The target is a soluble P-type ATPase from Negativicutes, or possibly one domain of it. The binder, a nanobody, sits on a strand of the target and the helices and loops beside it.

Target sequence: MISVQLPNGRQYEFRHVVFDYDGTLAEEGRMSDEARQLLAELAAKTHVAVITADTFGLAHQELAAVPEVELIILAAGQDGTEKARCIQEWGAEHTVVVGNGVNDQPMFFIAGLKICVLGPEGASTGVLAAANIVVRSPADAIRLLLNSKRLIAILRT

Starting nanobody, numbered sequentially along the chain: QVQLVESGGGLVQTGGSLRLSCAASGRTSSTYSMGWFRQAPGKEREFVSSIYVDGDSTFYANSVKGRFTISRDNAKNTVYLQMNSLKAEDTAVYYCAAIESLIAYSSRSKFYDYWGQGTQVTVSS

Co-folded model of the target and the binder:
């Protein structure tokens, strides 16, 4: 579980972190070793899932060394409503979502904390507008979630 | 409704092979992913392998990769698991399962809507 207490008294408790894969954790379907290691560190602290359309077909292979992470691959042609349904069942208010694409927008609208990765593959304007936090890389997103001081600094009023 | 019936289980020596079959009947046009789980005595049910309706998108647990091969015959609504180089730790009840929803892959049993009764595989030394 990830717990954050803001100076103004607002408190967050997150039990789930959900990542999109392509354009978020990966560039052209591949993850860096750094991101993979940070993802494993995060999965030791809380439930971590990757829910993806798997555009390049590499997600299963690239996450094989991180079995702690739950991988869900969506059928072709999905519009992201299945991502939102998954986090609703887990408790959307206790879920952090990390994404970049149009099919992440449904889960961004309902999640407790929304992190947009504005990386080399870009991000949809809808995700960017809905985000609480924007980062340049998946490693930066994971480091925020591992380091409460950074997270407090961004979210404080 | 979809009914799944497994066959092909049995007793085999270490290093041997078995081929499991899972025949689907009923509303089979709504089963997009089909696969296999197994449960050894005193252990939790675990993912073995799955195949998407395209017949080509296949997924394997690390413990069986390279030894087991999943295939699908959509004309017969049947999924096969070819199990080679069997080991004692492969001893379990093998369950066929299917996903009705639009998920192509999950290793979590909760995403599988239909289940067979299971077929016993016993690997002896």
């Amino acid at each position: 579980m990830i717990s954050v207490q803001l100076p103004n008294g607002r408190q967050y408790e997150f039990r789930h972190v959900v990542f999109d894969y392509d354009g978020t954790l990966a560039e052209e379907g591949r993850m860096s070793d750094e991101a993979r290691q940070l993802l494993a560190e995060l999965a030791a602290k809380t439930h971590v899932a990757v829910i993806t359309a798997d555009t390049f077909g590499l997600a299963h292979q690239e996450l094989a060394a991180v079995p702690e992470v739950e991988l869900i691959i969506l059928a072709a042609g999905q519009d992201g409503t299945e991502k939102a349904r998954c986090i609703q069942e887990w408790g959307a208010e206790h879920t952090v979502v990390v994404g970049n694409g149009v099919n992440d927008q449904p889960m961004f609208f309902i999640a407790g904390l929304k992190i947009c990765v504005l990386g080399p593959e870009g991000a949809s304007t809808g995700v960017l507008a809905a985000a609480n936090i924007v980062v340049r890389s998946p490693a930066d997103a994971i480091r925020l979630l591992l380091n409460s001081k950074r997270l407090i600094a961004i979210l404080r009023t | 409704q979809v009914q799944l019936v497994e066959s092909g289980g049995g007793l085999v020596q270490t290093g041997g092979s078995l081929r499991l079959s899972c025949a689907a009947s009923g509303r089979t046009s709504s089963t997009y992913s089909m696969g296999w789980f197994r449960q050894a005595p005193g252990k939790e049910r675990e993912f073995v392998s799955s195949i998407y309706v395209d017949g080509d998108s296949t997924f394997y647990a690390n413990s069986v990769k390279g030894r087991f091969t999943i295939s699908r015959d959509n004309a017969k609504n049947t999924v096969y698991l070819q199990m080679n180089s069997l080991k004692a730790e492969d001893t379990a009840v093998y369950y066929c399962a299917a996903i009705e929803s639009l998920i192509a892959y999950s290793s979590r049993s909760k995403f599988y809507d239909y289940w067979g009764q299971g077929t016993q595989v016993t690997v002896s030394s």

The target's strand runs from E70 to L74, with H60, E82 and C86 in nearby helices. The binder's CDR3 loop pairs with it through backbone hydrogen bonds. Every structure and outcome here is a computer prediction, and none has been measured.

The binder's L102 forms a backbone hydrogen bond with the target's A75 and rests against Q78. What does L102P do? Predicted affinity rises sharply, and this becomes the running best. Proline keeps both contacts, while the binder's S107 gains hydrogen bonds to the target's L71. The rigid ring probably holds CDR3 in a shape suited to the strand.

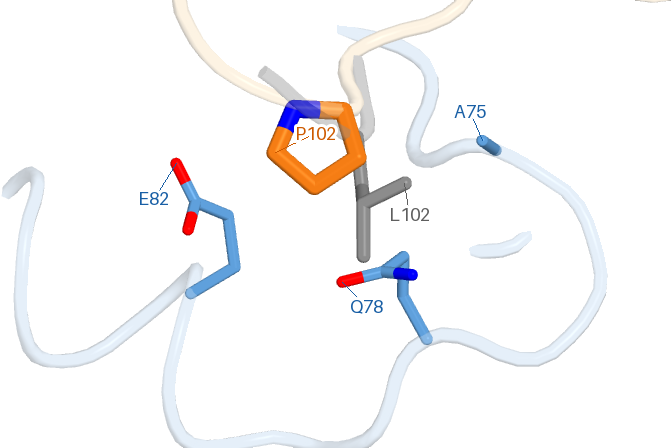
L102P beside the target's A75, Q78 and E82, with the old side chain gray, the new one orange and target residues blue. In every panel, a dashed line is a polar contact in that particular model; the text goes by what most predictions agree on, which may be fewer bonds.

With proline now against the target's A75 and Q78, how does P102R compare? It ranks lower, so proline stays. Arginine forms a salt bridge with the target's E82 but also approaches the positive R85. Repulsion and lost rigidity may outweigh the new bridge.

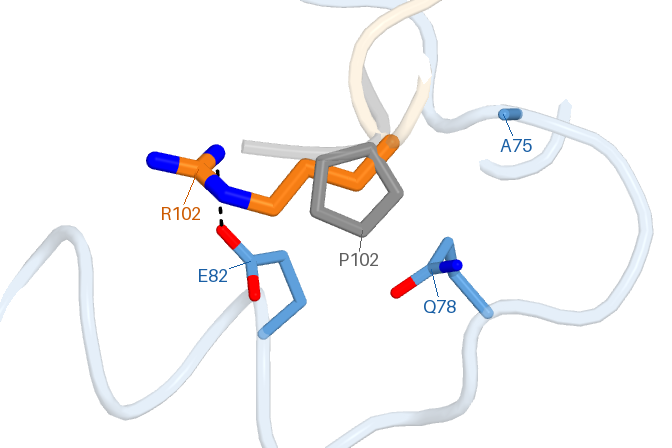
P102R with the target's A75, Q78 and E82.

The binder's I103 lies against the target's I72, L74 and E82. What follows from I103M? The design underperforms badly in silico and is dropped. No reliable pose emerges, so its contacts cannot be read. This spot may need a compact, branched side chain.

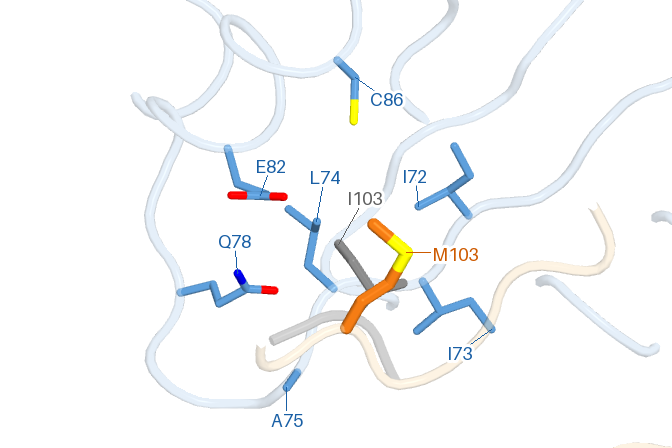
I103M near the target's I72, L74, E82 and C86.

The binder's Y105 contacts the target's H60, L71 and I73, while S106 only grazes E70, L71 and I72. How does Y105F+S106T fare? It ranks far lower and is discarded. Both positions keep their contacts, but the binder's I103 loses the target's L74 and E82. The loop may have shifted, and this trial cannot say which mutation is responsible.

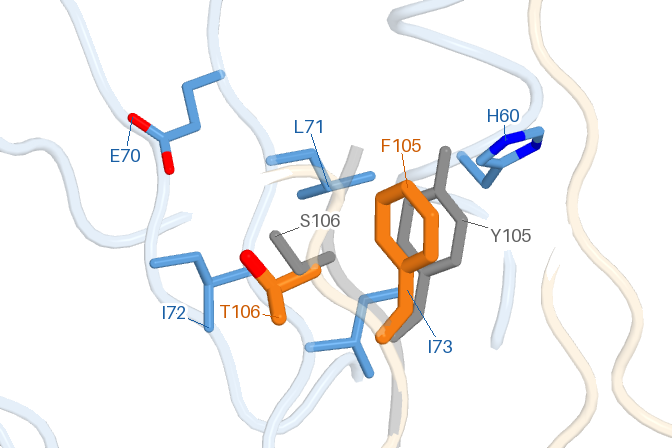
Y105F+S106T with the target's H60 and E70 to I73.

Can G55D matter, when the binder's G55 in CDR2 has no lasting contact with the target? The mutation is predicted to stabilize the complex and joins the running best. Aspartate makes no steady contact either. Elsewhere, the binder's Y32 meets the target's A75, and Y52 and N62 hydrogen-bond to the backbones of A76 and A64 respectively, while S107 releases L71. Replacing a flexible glycine may help indirectly by settling CDR2.

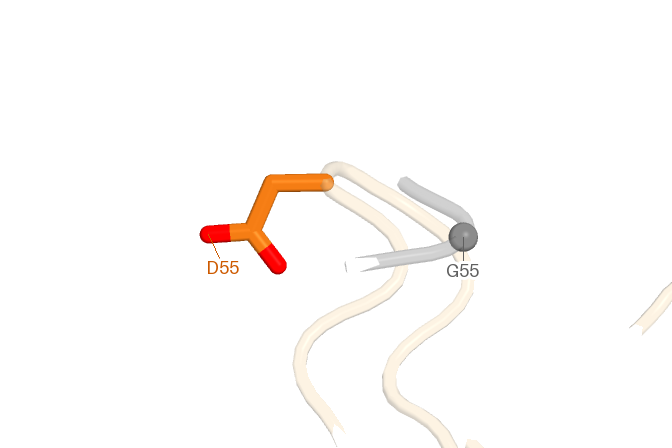
G55D, with the old binder overlaid on the new pose and no target residue close enough to draw.

What happens when Y105L replaces the binder's ring against the target's H60, L71 and I73? Predicted affinity falls steeply, and tyrosine is kept. Leucine preserves the strand contacts, including the backbone bond to I73, but loses H60. It is probably too short to span strand and helix.

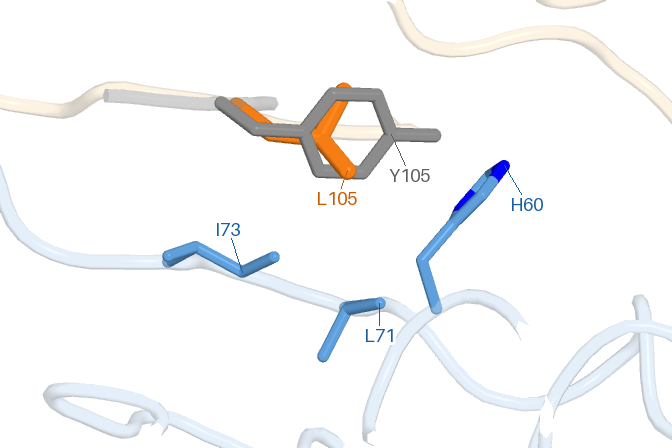
Y105L with the target's H60, L71 and I73.

The binder's S106 just brushes the target's strand at E70 to I72. What is the effect of S106Y? The trial ranks much lower, leaving serine in place. Tyrosine hydrogen-bonds to the target's E70 and presses against E70 and I72. These added contacts do not explain the loss, though a bulky ring could strain the loop.

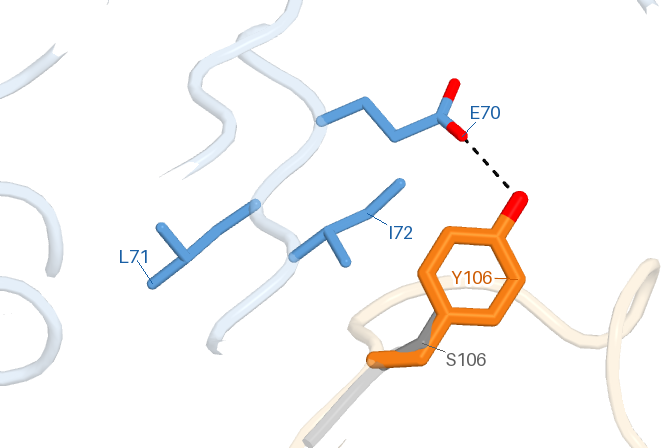
S106Y with the target's E70, L71 and I72.

Neither S57 nor T58 of the binder touches the target consistently. Where does S57R+T58P land? It outperforms the running best in silico, and both mutations carry forward. Arginine forms a salt bridge with the target's D54, lies against G57 and hydrogen-bonds to its backbone. Proline makes no steady contact but may stiffen CDR2. This trial does not separate their contributions.

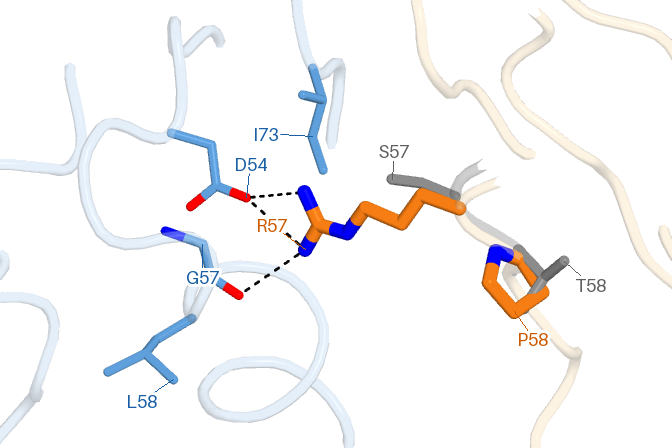
S57R+T58P with the target's D54, G57, L58 and I73.

The binder's R57 now engages the target's D54 and G57. What comes of R57Y? It is predicted to destabilize the complex greatly, so arginine remains. Tyrosine finds no lasting partner. Since P58 is still present, the result suggests that arginine's reach and positive charge matter in their own right.

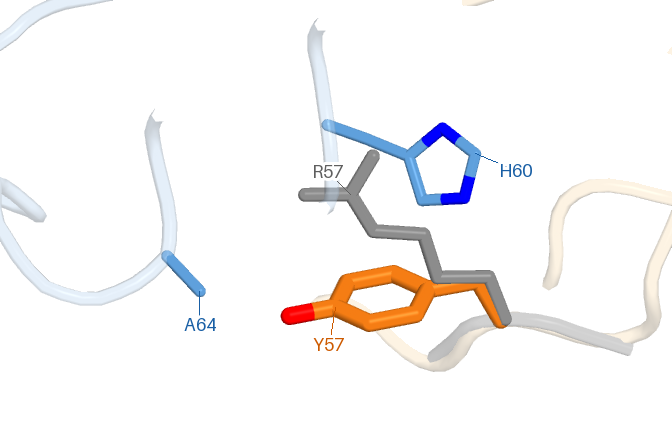
R57Y near the target's H60 and A64, with the old binder overlaid on the new pose.

While R57 holds the target's D54 and G57, the binder's F111 covers I72 and C86. How does R57Q+F111Q rank? It ranks lower and is set aside. Q57 has no steady contact, and Q111 keeps I72 but loses C86. The missing charge, the missing ring or both could account for the decline.

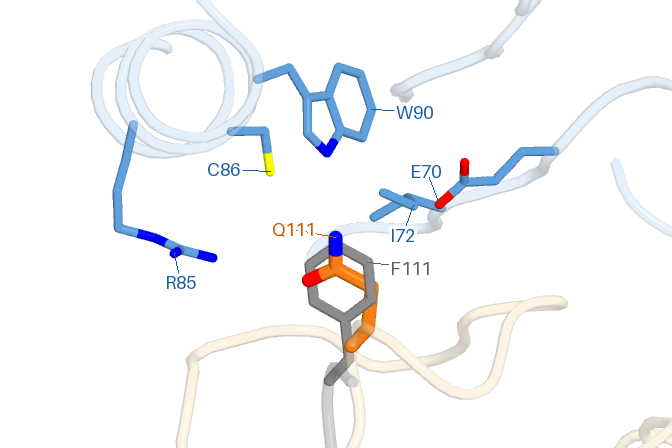
F111Q with the target's E70, I72, R85, C86 and W90.

Y105S returns to the binder's tyrosine lying across the target's H60, L71 and I73. What is the result? Predicted affinity drops a long way, and the running best stands. Serine hydrogen-bonds to H60 and keeps I73 but loses L71, and the binder's R57 gives up its salt bridge with D54. A small polar group apparently cannot replace the ring's broad surface.

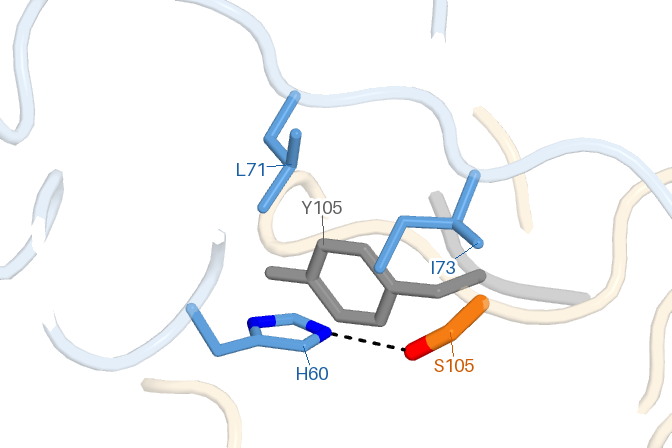
Y105S with the target's H60, L71 and I73.

The binder's R108 leans on the target's E70. Does R108K change anything? The ranking is essentially unchanged, and arginine is retained. Lysine rests against E70 too, so either long, positive side chain seems adequate beside this acidic residue.

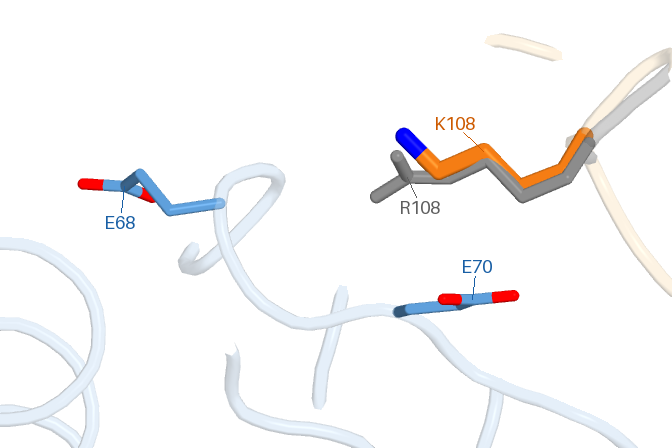
R108K with the target's E68 and E70.

In the running best, the binder's I103 contacts the target's I72. How does I103R perform? It underperforms by a wide margin in silico and is not kept. Arginine still touches I72 and adds a salt bridge with the target's E89. As with methionine, a long, flexible chain seems a poor substitute for isoleucine, even with a charged partner available.

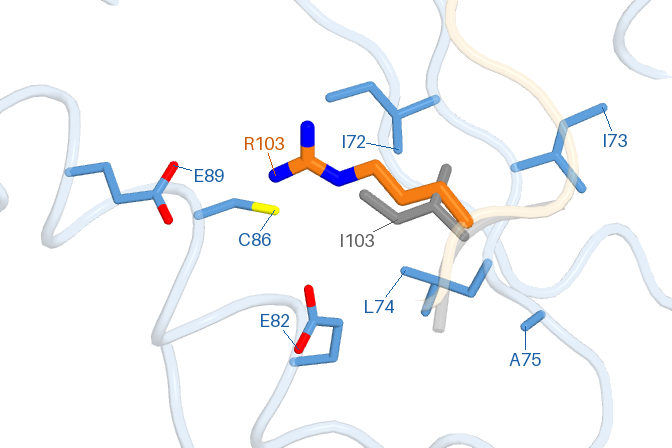
I103R near the target's I72, E82, C86 and E89.

The binder's Y52 touches the target's A75 and hydrogen-bonds to the A76 backbone, while F111 sits on I72 and C86. What does Y52F+F111L bring? Predicted affinity falls, so neither mutation is adopted. F52 keeps A75 but lacks the hydroxyl that bonded to A76, and L111 keeps I72 but loses C86. Either loss could be responsible.

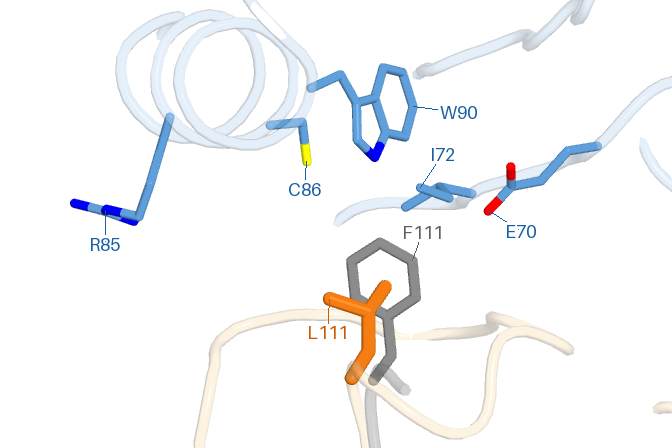
F111L with the target's E70, I72, R85, C86 and W90.

The binder's F59 rests on the target's H60 and I73. What about F59W? It ranks about level with the running best, and phenylalanine stays. Tryptophan touches the same residues, so the larger ring appears to fit without adding much.

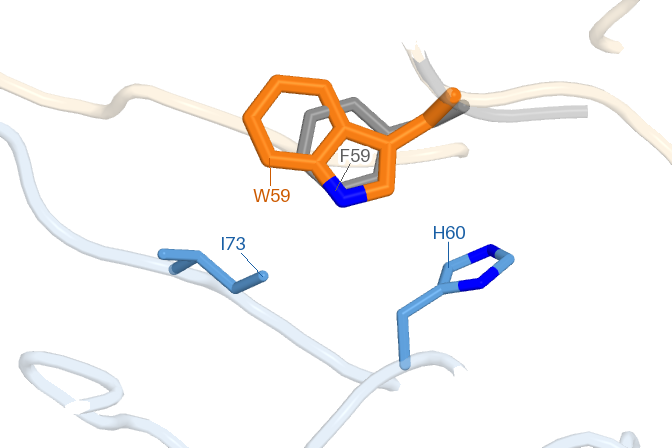
F59W with the target's H60 and I73.

The best design overall is L102P+G55D+S57R+T58P, which ranks far above the start and has a confidently predicted interface.

Final sequence: QVQLVESGGGLVQTGGSLRLSCAASGRTSSTYSMGWFRQAPGKEREFVSSIYVDDDRPFYANSVKGRFTISRDNAKNTVYLQMNSLKAEDTAVYYCAAIESPIAYSSRSKFYDYWGQGTQVTVSS

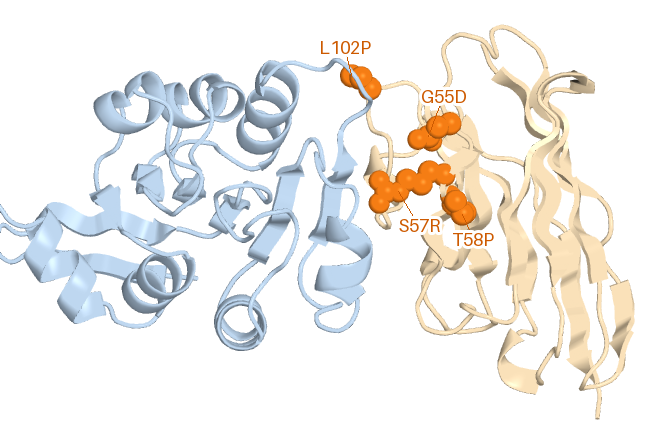
The whole final complex, with the target pale blue, the binder pale orange and side chains that differ from the start as orange spheres.

Against this target, the predictions favor a CDR3 whose backbone pairs with the target's I73 through A104 and Y105, and with A75 through a rigid P102. They favor the binder's branched I103 against I72, a small residue at 106, and tyrosine at 105 spanning H60, L71 and I73. In CDR2, they favor arginine at 57 reaching the target's D54, alongside D55 and P58, which may shape the loop.

The binder's Y52 and F111 are worth keeping, although each was changed only in a pair. Position 59 accepts phenylalanine or tryptophan, and 108 accepts arginine or lysine. The predictions disfavor long, flexible chains at 102 and 103, smaller nonaromatic residues at 105, bulk at 106 and loss of the charge at 57. An added salt bridge or hydrogen bond does not by itself raise predicted affinity.